Q: The target is a Kazal-like domain-containing protein from Bacteroidota, with this sequence: MKTKSFIIALFALLMMSFQCEEQNPADEVLADCIDPELIRKDMACLMIYDPVCGCDGKTYGNSCLAGISGVKSFEKGECPK
The binder is an antibody Fv, each chain numbered sequentially from its first residue, and it starts as: VH: EVQLQQSGAELVRPGALVKLSCKASGFDLTTYYIHWVKQRPEQGLELIGWILPLNGKAIYDPKFQDKASITADTSSNTAYLQLSSLTSEDTAVYYCARLGWYQKLYWGQGTTLTVSS VL: DIKMTQSPSSMSASLGESVTITCKASRDASKYVSWYQQKPWKSPKTLIYYADNLEDGVPSRFSGSGSGQDYSLTISSLESDDTATYYCLQVSKDTMTFGSGTKLELK

Predicted structure:
């Protein structure tokens, strides 16, 4: 009988919806990490590579680049892989 | 891993305009400087300029100020080098590159441009 | 800006010899000098970074040295695979400058 196939299909669709919603935790961290008032896109930064890991989980080429992107906090070094 | 994948070879006529691409993988180019380097046949390496894709600001070596236009598209993770008013002097291999730890360069594979009538 | 004067422009040497290529900066480069090997039709390959650190996977017969304005690349016990052009690169806070290159050929 075809009834179990429909239930499995509906469950798969629900799981896909949950996975899409779980793909947004990074966006929520990003919103808490980025302060729009700190963004200074016109500010010049040195081109030296001295990376930091932002609170948004992104590696920035140096602390100046993280700062002008609006990142509230960062740690020295590249983000862990 | 950090990789820079450049567009294929170009054969163009004098006076034309060409746009070369450099696609980044293994990193988000938005907050990294991308450099462009020219090498004529049997010649050395010359810096053209660089861009910060975050703000679209490009800086040029004075020799290339009126020849080159460097841009980036952060949504496609790609930097571009446009060369205008092409002459035989523009026949070269063009590299994109990114700085890494201790200011060493990660190089793209290069794009050969041939300007021929 | 810092000018890099690389010498010699070309050289010939025999297998097993030791050779030294030099780059002199017009002012203090603070060891932000790297060395690249380029073979025909290939992009440059990192040999040495921060004046004297050997890149992973590069044979130990390659070595770098220097500080201030004076930097060198030494290739000991030359092998046929070492036929290439060699470049130094200096990176400063607001530009980068390549040496003019040294073409190394084996006799």
The structures and binding effects discussed here are all computed, and only experiments could confirm them. Trial 1 makes the mutation V91L in CDR-L3 of VL. How does it affect this binder compared with the baseline, which for now is the starting design?

A: It probably underperforms the baseline, so V91 stays. In the baseline, VL V91 makes only light contact with M47 and I48 of the target. L91 keeps the light touch on M47 but loses I48. Changes also appear nearby: VL M96 no longer rests against M47, and VH Q103 trades its side-chain packing against Y49 for a hydrogen bond to the backbone of M47, while VH L99 now reaches Y49. A likely reason is size: the larger leucine may disturb neighbors that were already well placed.

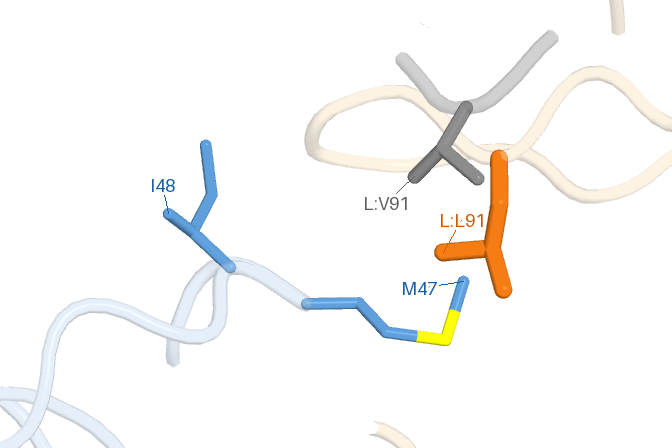
VL V91L, with the old side chain in gray, the new one in orange and target residues M47 and I48 in blue. In every panel, a dashed line is a polar contact in that particular model; the description keeps to bonds found in a majority of the models.

Q: Trial 2 turns to CDR-H3 of VH, with the mutation L99V. Is this variant worse at binding than the baseline?

A: Yes, it is predicted to be worse, and L99 is kept. In the baseline, VH L99 lightly touches M47 and Y49 of the target. For V99 the model settles on no placement it can trust, so there are no new contacts to compare. Valine is shorter than leucine and may fill the space near M47 and Y49 less well, but that is an inference from size alone.

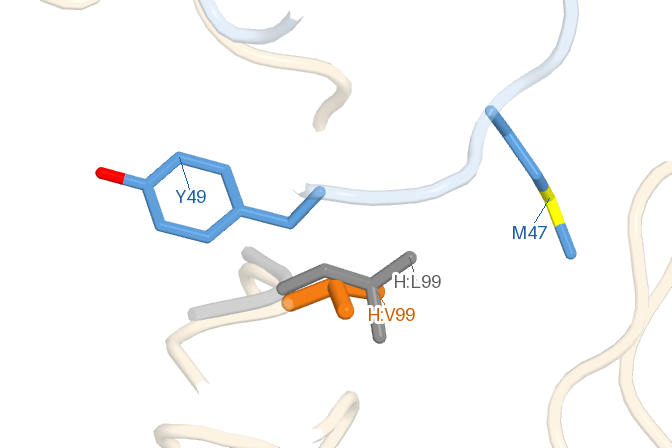
VH L99V, shown with target residues M47 and Y49.

Q: Trial 3 returns to CDR-L3 of VL and makes the mutation T95M. Is binding to the target diminished?

A: No, it is predicted to be undiminished, though not improved either, so the baseline does not change. T95 has only a slight contact with the target's M47, and M95 has the same. Elsewhere, VH K57 gains a hydrogen bond to the backbone of the target's D42. A long, nonpolar side chain finds no additional partner here, which fits the flat result.

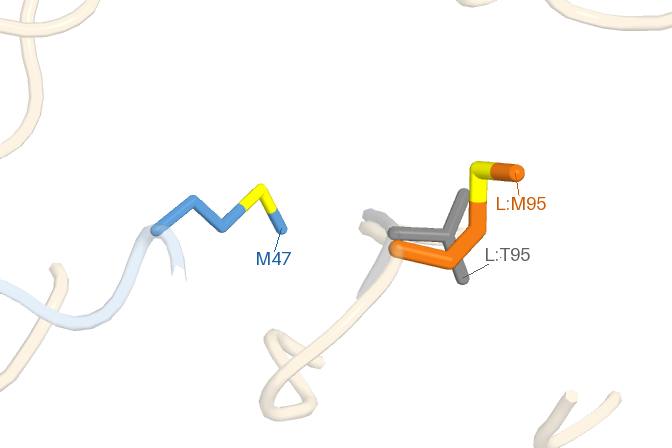
VL T95M, shown with target residue M47.

Q: Trial 4 goes back to VL position 91 with a different replacement, V91M. How does this one compare with the baseline?

A: It probably underperforms by a large margin, and V91 stays. The starting point is the same light contact with the target's M47 and I48, but with M91 the model finds no reliable arrangement of the complex, so the contacts cannot explain the drop. Leucine and methionine are both bigger than valine, and both are predicted to be worse, which suggests that this spot has little room for a larger side chain.

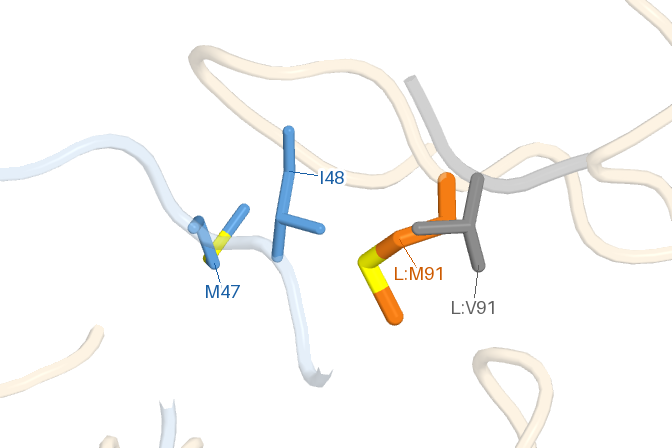
VL V91M, shown with target residues M47 and I48.

Q: Trial 5 makes the mutation Y33F in CDR-H1 of VH, removing a hydroxyl group. Is the variant worse at binding than the baseline?

A: No, it is predicted to be better, and F33 joins the baseline. VH Y33 lies against L46, M47 and L65 of the target and also makes a hydrogen bond to the backbone of C45. F33 gives up that hydrogen bond but keeps all three hydrophobic neighbors and adds packing against C45. The surroundings are mostly nonpolar, so a plain aromatic ring probably suits them better than one carrying a polar group.

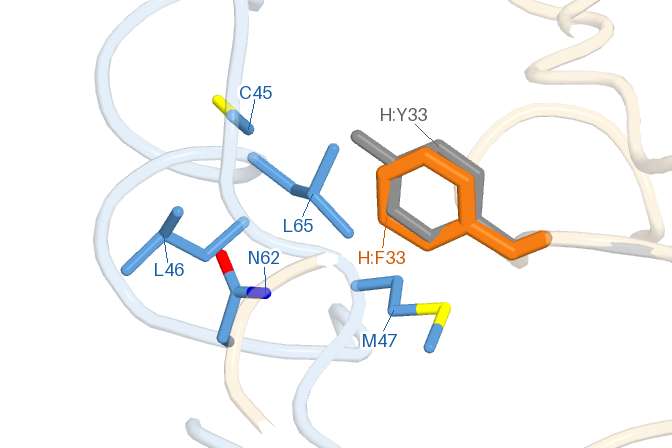
VH Y33F, shown with target residues C45, L46, M47, N62 and L65.

Q: Trial 6 changes the residue next door in CDR-H1, with the VH mutation Y32I. Is binding to the target diminished?

A: No, it is predicted to be enhanced, and I32 is carried forward alongside F33. VH Y32 packs against Y49 and G61 of the target; I32 keeps Y49 and lets go of G61. Meanwhile, VH T31 gains contact with K58, and VH W101 gains contact with G77. The smaller, nonpolar isoleucine still suits the aromatic face of Y49, and the gains around it may account for the rest, though the contacts do not prove it.

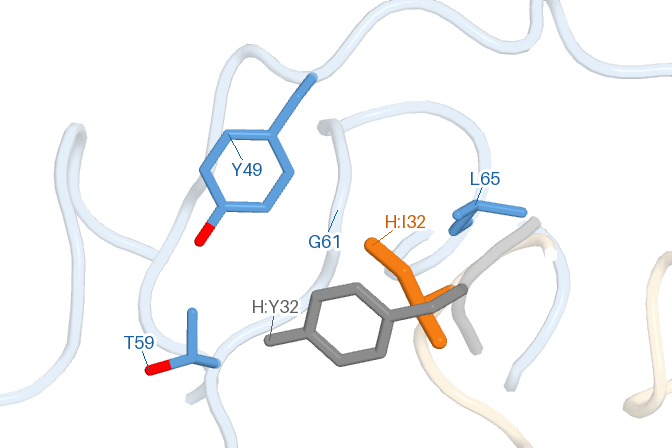
VH Y32I, shown with target residues Y49, T59, G61 and L65.

Q: Trial 7 moves to CDR-H3 of VH, where the mutation Q103L swaps a polar side chain for a nonpolar one of similar size. How does it affect the binder compared with the baseline?

A: It probably falls far below the baseline, so Q103 is retained. VH Q103 packs against I48 and Y49 of the target, and its side chain makes a hydrogen bond to the backbone of Y49. L103 still packs against both residues but cannot make that bond. VH W101 also loses its contact with G77. Since the packing survives, the missing hydrogen bond is the likeliest reason for the predicted loss.

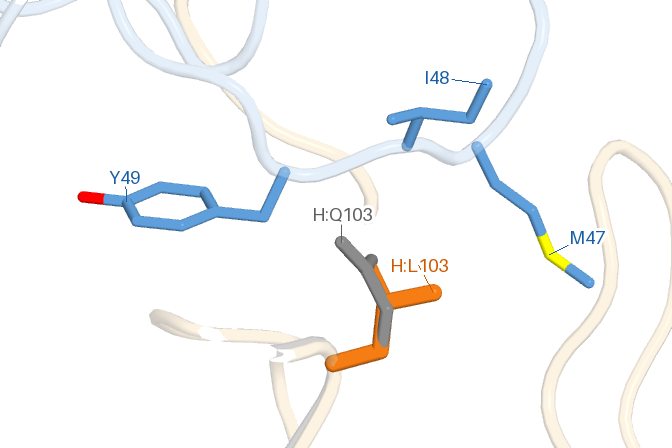
VH Q103L, with the old binder laid onto the new pose and target residues M47, I48 and Y49 shown.

Q: Trial 8 stays in CDR-H3 and places an acidic side chain where there was none, with the VH mutation G100E. Is the variant worse at binding than the baseline?

A: No, the two are predicted to be comparable, and G100 stays. VH G100 only grazes the target's Y49. E100 comes close to E78 of the target, which is also negatively charged. Like charges repel, so this is an unfavorable neighbor, yet the predicted effect is too small to separate the two designs. The contacts show no new partner that would make up for it.

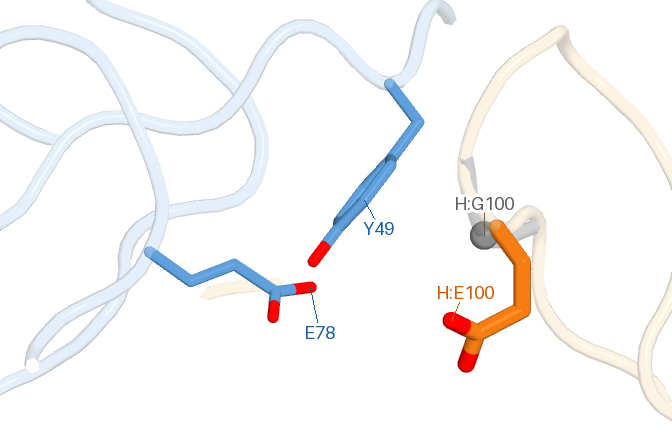
VH G100E, shown with target residues Y49 and E78.

Q: Trial 9 makes the mutation L54F in CDR-H2 of VH. Is binding to the target diminished?

A: No, it is predicted to be enhanced, and F54 enters the baseline with I32 and F33. VH L54 packs against K41 and I68 of the target. F54 holds both and extends to S69. The larger aromatic ring probably covers more of this surface, where the nonpolar I68 and the long side chain of K41 both offer something to pack against.

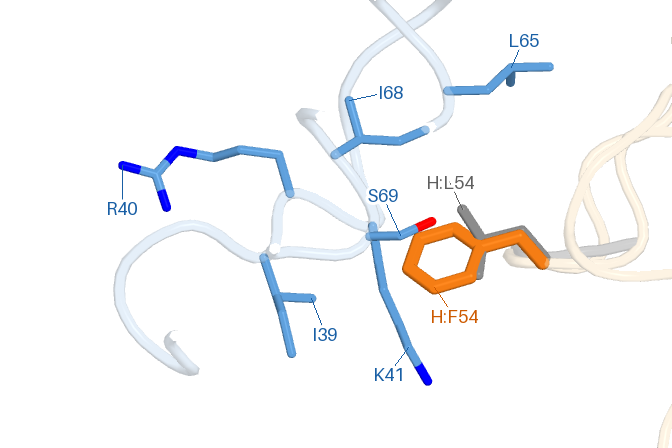
VH L54F, shown with target residues I39, R40, K41, L65, I68 and S69.

Q: Trial 10 makes the mutation D94M in CDR-L3 of VL, replacing a negative charge with a nonpolar chain. How does it compare with the baseline?

A: It probably underperforms the baseline, and D94 stays. VL D94 has slight contact with L46 and M47 of the target, and M94 has the same. The one listed loss is across the interface, where VH H35 no longer packs against M47. That may contribute, but the contacts do not clearly explain why a nonpolar side chain fares worse beside two nonpolar residues.

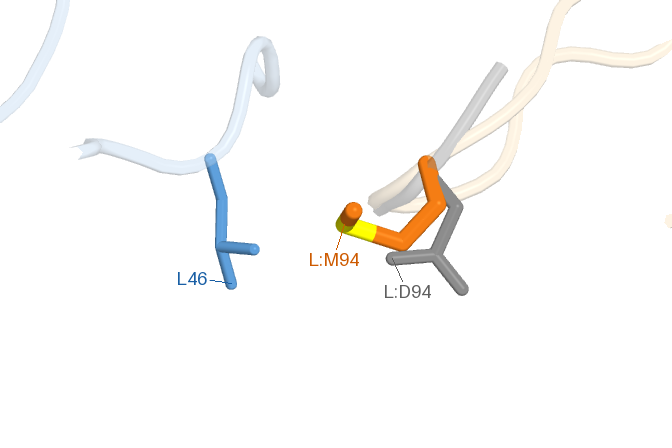
VL D94M, shown with target residue L46.

Q: Trial 11 repeats the VL mutation T95M, now on a baseline carrying I32, F33 and F54. Is the variant worse at binding than this baseline?

A: No, they are predicted to be comparable, just as on the earlier baseline, and T95 stays. Threonine and methionine again only brush the target's M47. This time the backbone of VL K93 gains a hydrogen bond with the backbone of M47, without a visible benefit to the prediction. The position appears tolerant rather than useful.

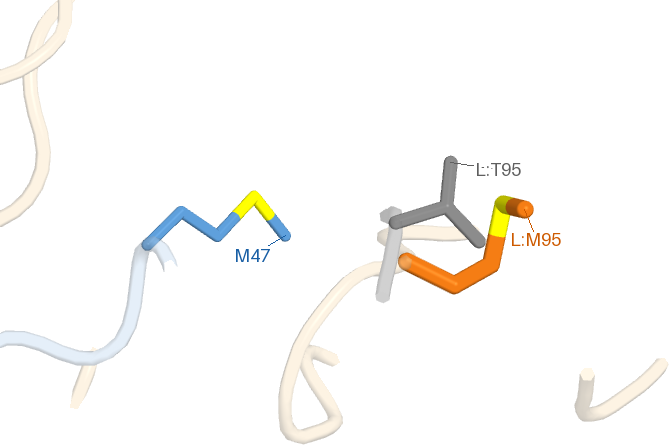
VL T95M on the later baseline, shown with target residue M47.

Q: Trial 12 revisits VH position 33 in CDR-H1, with the mutation F33L. Is binding to the target diminished?

A: Yes, it is predicted to be strongly diminished, and F33 stays. VH F33 packs against C45, L46, M47 and L65 of the target, whereas L33 keeps only M47 and L65. The neighbors shift as well: VH N55 loses its hydrogen bond to the backbone of K41, and VH F54 leaves K41 for I39. VH L52 picks up A44 and C45, which evidently does not compensate. Leucine is nonpolar but smaller and not aromatic, so it probably cannot fill the space the ring occupies.

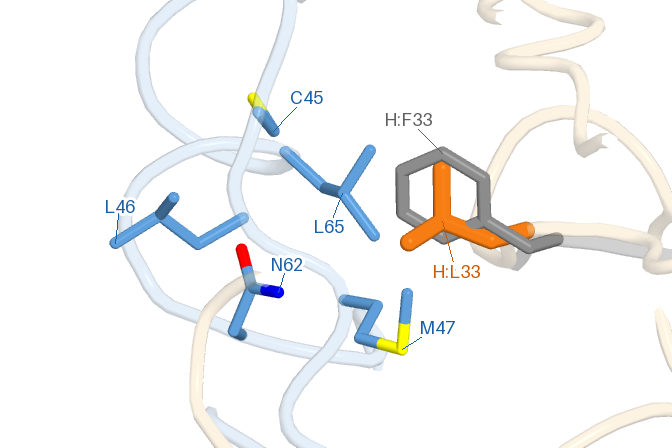
VH F33L, shown with target residues C45, L46, M47, N62 and L65.

Q: Trial 13 makes the mutation K93W in CDR-L3 of VL, exchanging a positive charge for a large aromatic. How does it affect the binder compared with the baseline?

A: It probably matches the baseline, so K93 is kept. VL K93 packs against L46 and I48 of the target. W93 holds L46 and loses I48, while its backbone gains a hydrogen bond with the backbone of M47. One contact goes and another arrives, which fits an even result. The lysine's charge has no listed partner on the target, so losing it may cost little.

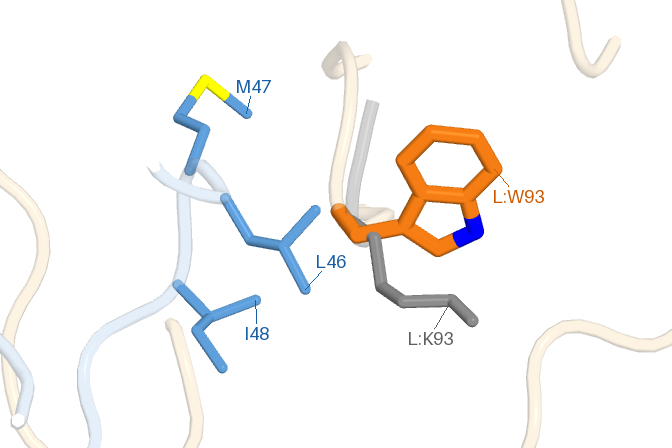
VL K93W, shown with target residues L46, M47 and I48.

Q: Trial 14 tests an acidic side chain at VL position 95, with the mutation T95E. Is the variant worse at binding than the baseline?

A: No, they are predicted to be comparable, and T95 remains. E95 touches M47 of the target as lightly as T95 does. Around it, VL K93 loses L46 and I48, while VL D94 gains L46 and VH L99 gains M47. These exchanges may roughly cancel out. The side chain at 95 itself seems to matter little, whether polar, nonpolar or charged.

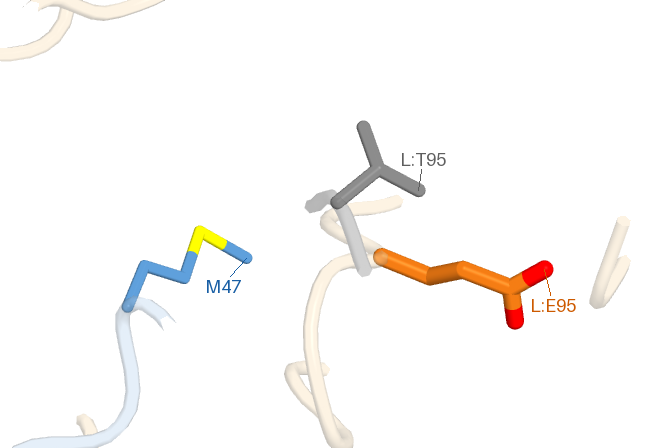
VL T95E, shown with target residue M47.

Q: Trial 15 makes the mutation W50F in CDR-H2 of VH, exchanging one aromatic for a smaller one. Is binding to the target diminished?

A: No, it is predicted to be undiminished, but with no gain W50 stays. Both W50 and F50 pack against the target's M47. With F50, VH L99 also gains M47, and the backbone of VL K93 gains a hydrogen bond with that of M47. An aromatic ring of either size seems enough here.

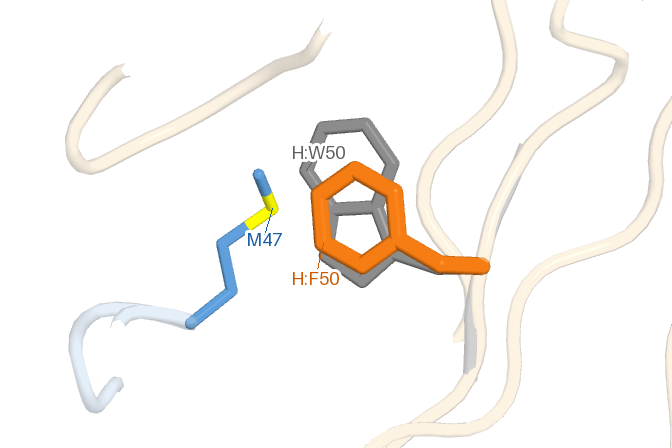
VH W50F, shown with target residue M47.

Q: Which design is the best overall, and what does it carry?

A: The baseline left standing after trial 9 is the best. It differs from the start by three VH mutations, Y33F, Y32I and L54F, and is predicted to bind far better than the starting design. Its sequences are: VH: EVQLQQSGAELVRPGALVKLSCKASGFDLTTIFIHWVKQRPEQGLELIGWILPFNGKAIYDPKFQDKASITADTSSNTAYLQLSSLTSEDTAVYYCARLGWYQKLYWGQGTTLTVSS VL: DIKMTQSPSSMSASLGESVTITCKASRDASKYVSWYQQKPWKSPKTLIYYADNLEDGVPSRFSGSGSGQDYSLTISSLESDDTATYYCLQVSKDTMTFGSGTKLELK

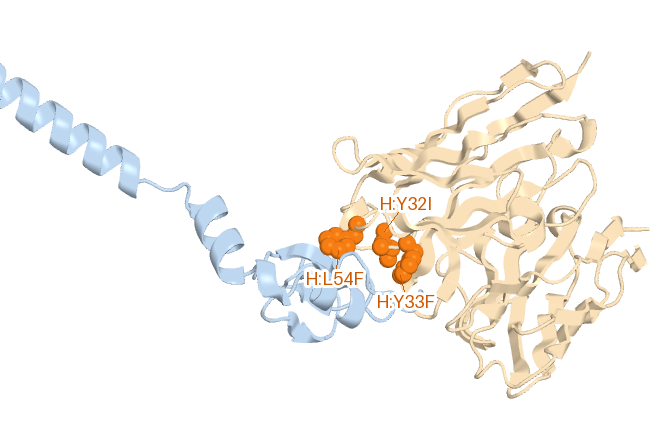
The whole final complex, with the target in pale blue, the binder in pale orange and the side chains that differ from the start as orange spheres.

Q: What, then, does this target want from a binder?

A: The predictions favor a VH-led interface built on nonpolar packing, with a few well-placed polar contacts. At VH 33, they favor phenylalanine against C45, L46, M47 and L65: tyrosine is predicted to be weaker, and leucine much weaker. At VH 54, phenylalanine is favored over leucine near K41, I68 and S69. At VH 32, isoleucine is favored over tyrosine beside Y49, though no other residue is tried there. VH 50 appears to need only an aromatic ring against M47.

The polar contacts matter too. VH Q103 should keep the side chain that bonds to the backbone of Y49, since a nonpolar substitute is predicted to cost a great deal. In the final model, VH N55 bonds to the backbone of K41, VH D28 pairs its negative charge with the positive K58, and VH W101 packs against Y49, P51 and G77 and bonds to E78. These three are never mutated, so their importance is inferred from contacts alone.

In VL, the predictions favor keeping valine at 91, where larger side chains do worse, and aspartate at 94, where methionine does. Positions 93 and 95 tolerate the changes tried but offer no gain. In CDR-H3, it is best to avoid shortening VH L99, and an acidic residue at VH 100 brings only an unhelpful like charge near E78.